# Fitting a minibinder to a DUF6429 domain-containing protein

The site on this DUF6429 domain-containing protein from Pseudomonadota mixes oily side chains with several acids and an arginine, spread over loops and strands. A binder must cover the nonpolar patches without stranding the charges among them. Here an 86-residue minibinder faced that problem with its first two helices.

Target sequence: MGDPEIDVDLIDEAVLALMFLTLQREDRQLPIWRAWKSFDWAAMGRLHEKDLILDPVGKAKSVVITEEGRRRSEAAFYRLFACREESQATSEG

Starting binder: SFYERMKKAARRLYDKIARSGKGSKERKYAGIVNILLEDYEDVFEKIVEGGEESEEEAREFFKDDPDLLEIFNRALREYKRRRARQ

Predicted complex (target, then binder):
């Protein structure tokens, strides 16, 4: 009844969303993307187990993100951080 | 082992890139090599420090896949070439 339960999947979603900010192509000809990996190591490990990133272990500052990881990082970013803007009726149109 | 982790990463990269419709084999392999050297530099350092016996041990992990073996050999050569330029 006291302490709230923590959903680690929501933590991982937040980390993935922040990784969106650092997405860049590894190579213009190849469908390979990287993102920075300076986040909680347990979350990085879980993202790897979920096949959203490749192996995060190592000295590199970034990690390869999978196609699904990239797609979900963008969706999570806008879901979590985009400001809501109420539209007026079409009078501005 | 770290050989198995690197091989798993290489296989996933190969599978992704082999389905790509763009780029020559040479460019595709160079891309995979660059990623392996960035993400597994410490693995290649250990292999080279261990000499020819270590290099043969590492090749054994890739021998069941000729394409991954070729990529590994290219990565090892490129690692040595970059190290010699430092």
């Amino acid at each position: 009844m006291g302490d709230p339960e923590i959903d680690v999947d929501l933590i991982d979603e937040a980390v993935l969303a922040l990784m969106f900010l650092t997405l860049q192509r590894e190579d213009r000809q190849l469908p390979i993307w990287r993102a920075w990996k300076s986040f909680d190591w347990a979350a990085m490990g879980r993202l790897h187990e979920k096949d959203l990133i490749l192996d995060p272990v190592g000295k590199a500052k970034s990690v390869v993100i999978t196609e699904e990881g990239r797609r979900r990082s963008e969706a999570a970013f806008y879901r979590l951080f985009a400001c809501r803007e109420e539209s007026q009726a079409t009078s501005e149109g | 082992s770290f050989y198995e982790r690197m091989k798993k990463a290489a296989r996933r990269l190969y599978d992704k890139i082999a389905r790509s419709g763009k780029g020559s084999k040479e460019r595709k392999y160079a891309g995979i090599v660059n990623i392996l050297l960035e993400d597994y530099e410490d693995v290649f350092e250990k292999i080279v420090e261990g000499g020819e016996e270590s290099e043969e041990e590492a090749r054994e992990f890739f021998k069941d896949d000729p394409d991954l073996l070729e990529i590994f050999n290219r990565a090892l050569r490129e690692y040595k070439r970059r190290r010699a330029r430092q």

All structures and outcomes were computed by structure prediction, not measured. Each round mutated the reference, the best design so far, and was compared with it.

## Round 1: Arg12Lys/Tyr40Thr

Arg12Lys/Tyr40Thr ranked worse than the starting design. Arg12, in helix 1, had formed a salt bridge with target Asp51 and rested on Leu54, while Tyr40, in helix 2, had packed and hydrogen-bonded with target Asp55. The variant could not be placed reliably, and either mutation could have been responsible.

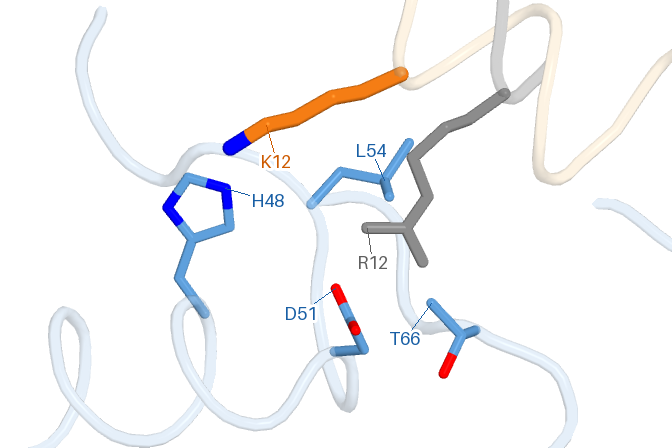
Arg12Lys beside target His48, Asp51, Leu54 and Thr66, with the old side chain gray, the new one orange and target residues blue. The close-ups each come from a single predicted structure, whose polar contacts are dashed; only those that persist from model to model count as bonds in the text.

## Round 2: Arg12Ser/Arg27Thr

Arg12Ser/Arg27Thr left the ranking essentially unchanged. Ser12 lost the bridge to target Asp51 and only grazed Leu54. In helix 2, Thr27 brushed target Gln29 and Leu30, where arginine had packed against Gln29. Neither arginine appeared essential.

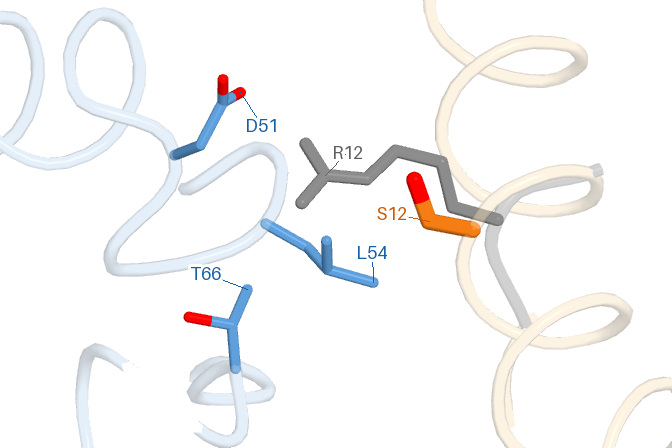
Arg12Ser with target Asp51, Leu54 and Thr66.

## Round 3: Arg5Asp/Leu13Met

With Arg5Asp/Leu13Met, the modelled interface deteriorated. In helix 1, Arg5 had paired with target Asp55 and lain against Val57, and Leu13 had contacted target Leu54. No dependable binding geometry emerged. Placing an acid near another acid may have caused repulsion, but the methionine could also have contributed.

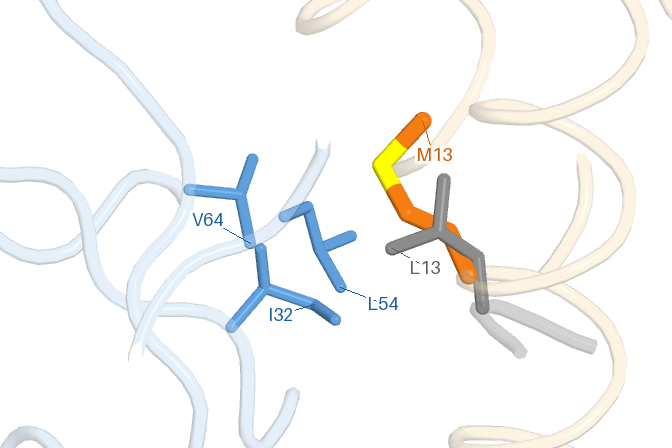
Leu13Met with target Ile32, Leu54 and Val64.

## Round 4: Asp39Glu

Asp39Glu was predicted to weaken binding. Asp39, in helix 2, had made a salt bridge with target Arg34, and the variant's position on the target was uncertain. Glutamate keeps the charge but adds a methylene, which suggested that side-chain length mattered here.

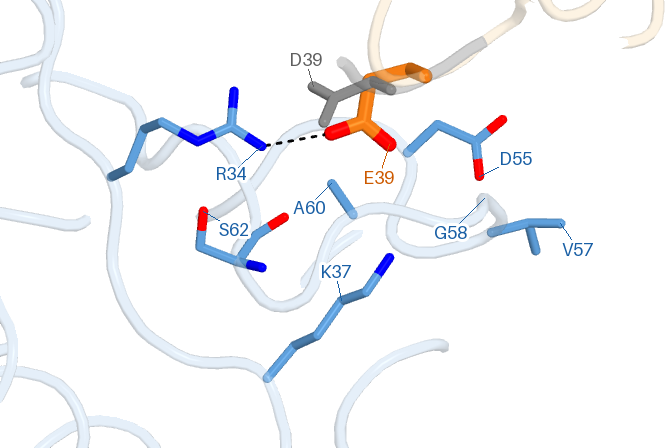
Asp39Glu with target Arg34, Lys37, Asp55, Val57, Gly58, Ala60 and Ser62.

## Round 5: Asn34Leu

Asn34Leu ranked below the reference. The binder's Asn34, in helix 2, had made no persistent contact with the target, yet the leucine variant could not be docked with confidence. The contacts did not explain the loss.

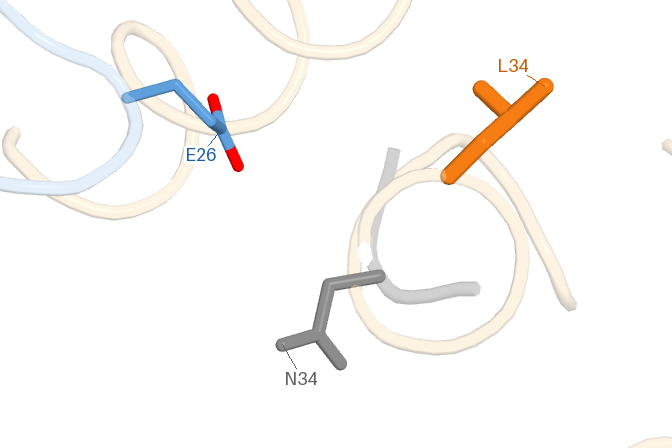
Asn34Leu near target Glu26, with the variant laid onto the earlier design's pose.

## Round 6: Arg12Lys

Arg12Lys alone ranked about level with the reference. Lysine, also long and positive, preserved the bridge to target Asp51 and the packing on Leu54. Elsewhere, binder Arg27 reached target Leu30 and binder Ile35 reached target Val64. This tolerance pointed to Tyr40Thr as the likelier culprit in round 1.

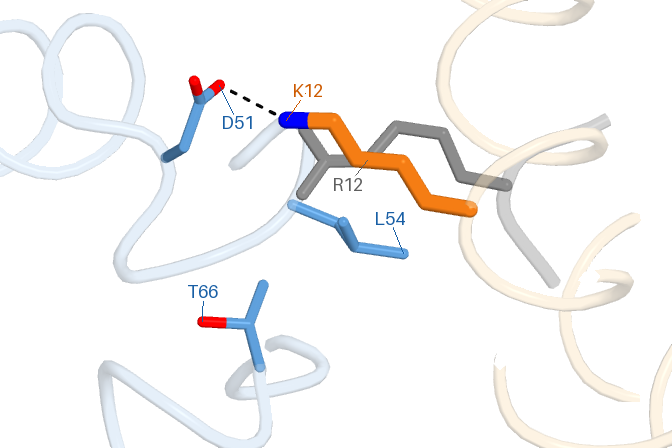
Arg12Lys with target Asp51, Leu54 and Thr66.

## Round 7: Gly31Leu

Gly31Leu improved the modelled interface greatly and became the reference. Glycine, in helix 2, had scarcely reached target Leu30, whereas leucine nestled against target Glu26, Asp27, Leu30 and Ile32. It probably filled an empty space beside this loop, and leucine also favors a helix more than glycine does. Binder Arg27 gained a salt bridge to target Asp27, while binder Ile35 lost contact with target Ile32.

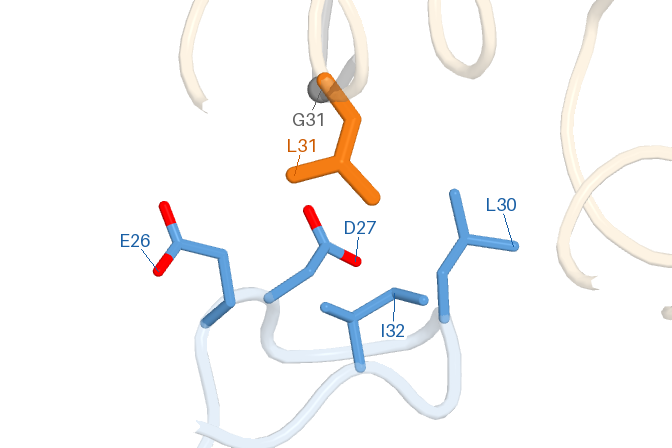
Gly31Leu with target Glu26, Asp27, Leu30 and Ile32.

## Round 8: Tyr40Asn

Tyr40Asn ranked far worse. Tyrosine had offered target Asp55 both a hydrogen bond and a broad packing surface, and without it no trustworthy arrangement was found. Asparagine can also hydrogen-bond but, like the threonine of round 1, it presumably lacked the ring's reach and bulk.

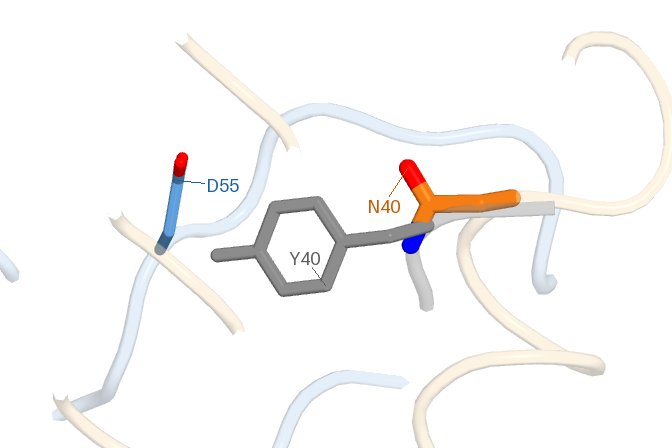
Tyr40Asn with target Asp55.

## Round 9: Glu38Trp

Glu38Trp was predicted to weaken binding sharply. Glu38, in helix 2, had packed and paired with target Arg34 while lying close to the like-charged target Glu26. The variant had no reliable placement. A large, uncharged ring may have been a poor fit between these charged groups.

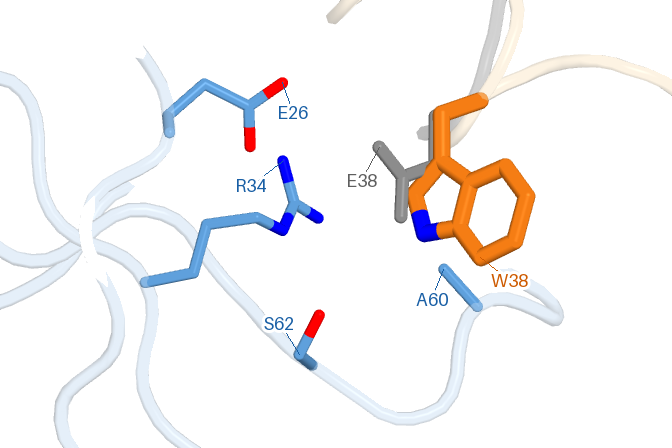
Glu38Trp with target Glu26, Arg34, Ala60 and Ser62.

## Round 10: Lys28Ile

Lys28Ile made no appreciable difference to the ranking. Both side chains only skimmed target Leu30 from helix 2, so the added hydrophobicity apparently had little to cover. Binder Arg27 gained packing on target Leu30, and binder Lys16 lost its packing on target Pro31.

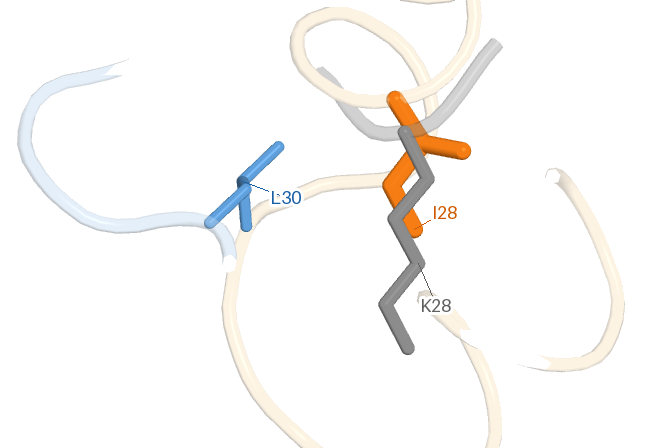
Lys28Ile with target Leu30.

## Round 11: Lys16Gln

Lys16Gln ranked far better and was carried forward. Lysine, in helix 1, had lain against target Pro31 and Ile32 and formed a salt bridge with Glu67. Glutamine gave up that bridge, stayed against Ile32 and hydrogen-bonded to the backbone of Pro31.

Its neutral amide may have let the helix sit more snugly, since binder Leu13 now also met target Ile32 and Val64, and binder Arg12 met target Thr66. Binder Glu38 stopped packing on target Arg34 but kept their salt bridge.

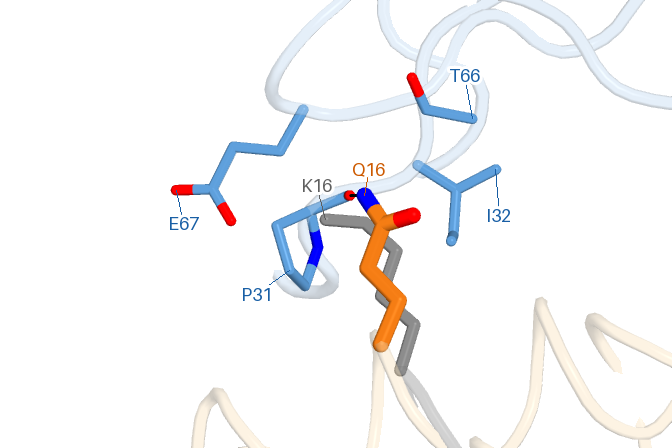
Lys16Gln with target Pro31, Ile32, Thr66 and Glu67.

## Round 12: Arg27Glu/Glu38Lys

The modelled interface improved with Arg27Glu/Glu38Lys, which became the reference. Arg27 had paired with target Asp27, hydrogen-bonded to Gln29 and packed on Gln29 and Leu30; glutamate merely brushed the last two. Lys38 reversed the earlier charge arrangement, bridging to target Glu26 while lying near the like-charged Arg34.

Glu26 may have been the more useful partner, as binder Asp39 already engaged target Arg34. Neither mutation was tested alone, however, so the gain belonged to the pair.

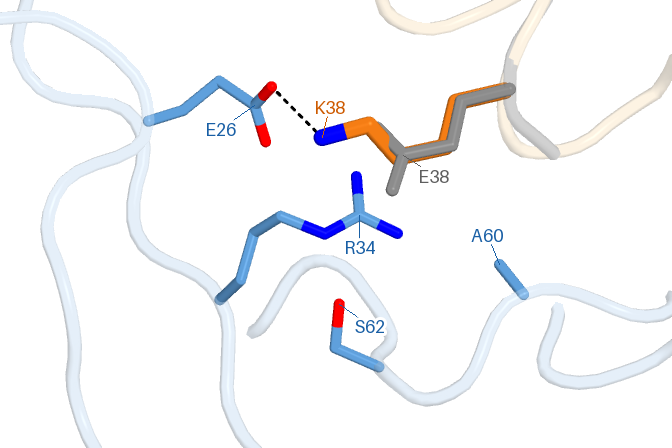
Glu38Lys with target Glu26, Arg34, Ala60 and Ser62.

## Round 13: Ile17Leu

Ile17Leu ranked much like the reference and was not kept. Both isomers packed from helix 1 against target Leu30 and Ile32, suggesting that this nonpolar patch accepted either branching pattern.

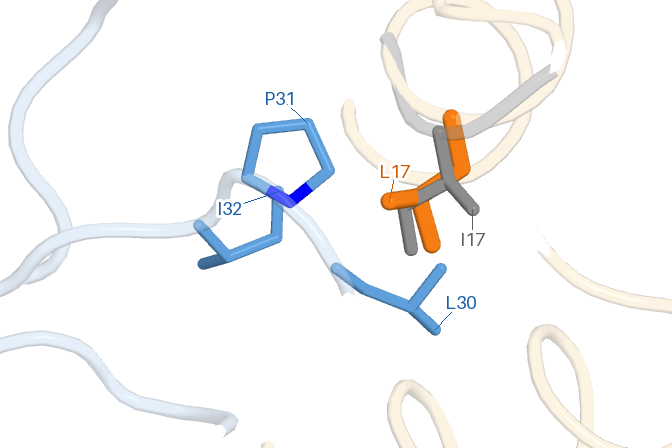
Ile17Leu with target Leu30, Pro31 and Ile32.

## Round 14: Ala9Thr/Ala18Glu

Ala9Thr/Ala18Glu, both in helix 1, was predicted to strengthen binding and became the reference. Ala9 had lightly touched target Leu54, and threonine grazed both Leu54 and Asp55. Position 18 made no steady target contact before or after, and binder Gln16 lost packing on target Glu67. These small shifts did not account for the gain or show which mutation supplied it.

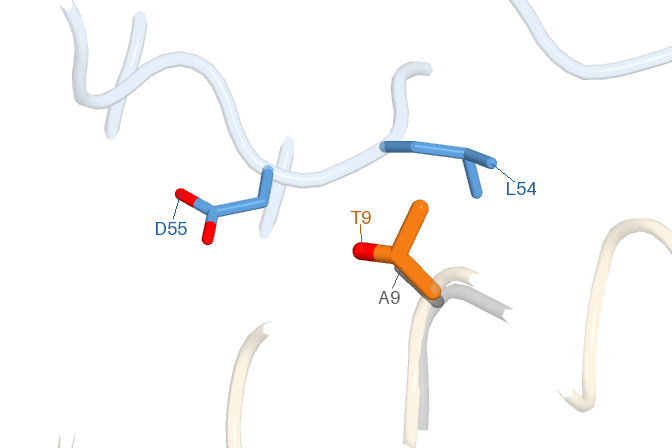
Ala9Thr with target Leu54 and Asp55.

## Round 15: Leu31Tyr

Leu31Tyr made the modelled interface deteriorate markedly. Tyrosine contacted the same target residues as leucine: Glu26, Asp27, Leu30 and Ile32. The contacts alone therefore gave no explanation, though a space underfilled by glycine may have been too tight for a rigid ring with a polar tip.

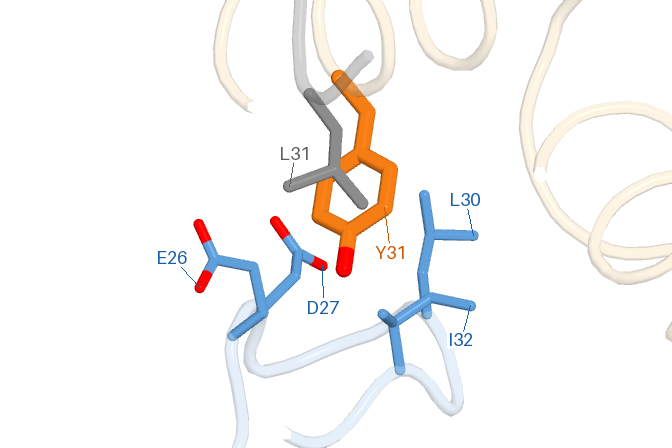
Leu31Tyr with target Glu26, Asp27, Leu30 and Ile32.

## Round 16: Leu13His/Lys38Ala

Leu13His/Lys38Ala ranked far below the reference. Leu13 had sat against target Ile32, Leu54 and Val64, and Lys38 had paired with target Glu26. The variant yielded no credible complex. A polar ring on an oily patch and the removal of a charge partner were both plausible causes, and could not be separated.

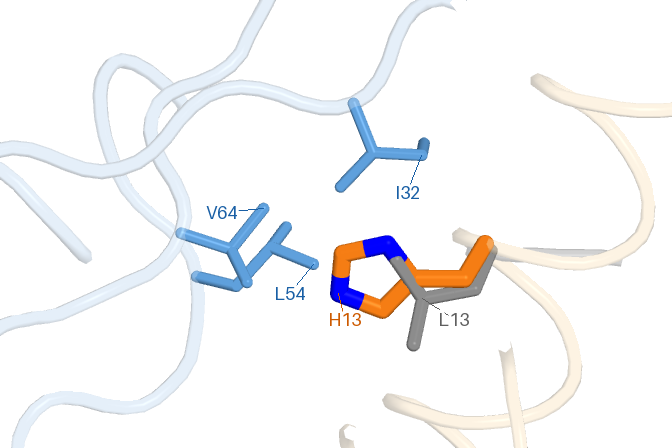
Leu13His with target Ile32, Leu54 and Val64, with the variant laid onto the earlier design's pose.

## The resulting design

The best design came from round 14 and carried Ala9Thr/Lys16Gln/Ala18Glu/Arg27Glu/Gly31Leu/Glu38Lys. It ranked far better than the start, and its interface was predicted with confidence.

Final binder: SFYERMKKTARRLYDQIERSGKGSKEEKYALIVNILLKDYEDVFEKIVEGGEESEEEAREFFKDDPDLLEIFNRALREYKRRRARQ

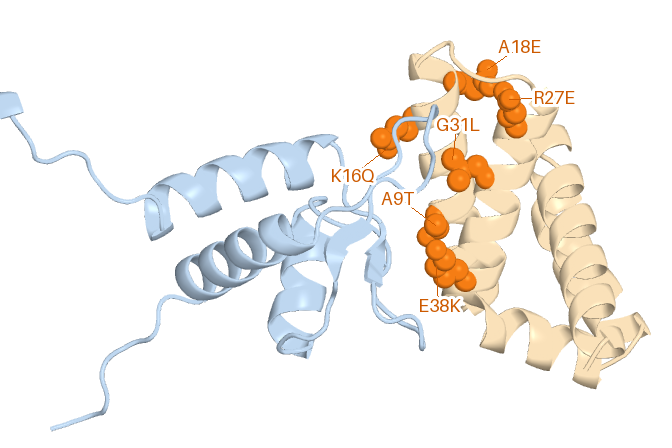
The final complex, with the target pale blue, the binder pale orange and the side chains that differ from the start as orange spheres.

## What this target wants from a binder

The predictions favored aliphatic side chains over the target's Leu30, Ile32, Leu54 and Val64: leucine at binder position 31, leucine at 13, and isoleucine or leucine at 17. Beside this patch, they preferred glutamine to lysine at 16, where it hydrogen-bonded to the backbone of target Pro31.

Among the polar contacts, they favored binder Tyr40 against target Asp55 and binder Asp39 against target Arg34. Binder Arg5 facing target Asp55 and binder Lys38 facing target Glu26 were also supported, though only by paired mutations. Binder positions 12, 27 and 28 were more forgiving.

The predictions argued against glycine or tyrosine at binder position 31, small polar residues at 40, a longer acid at 39, tryptophan at 38 and leucine at 34.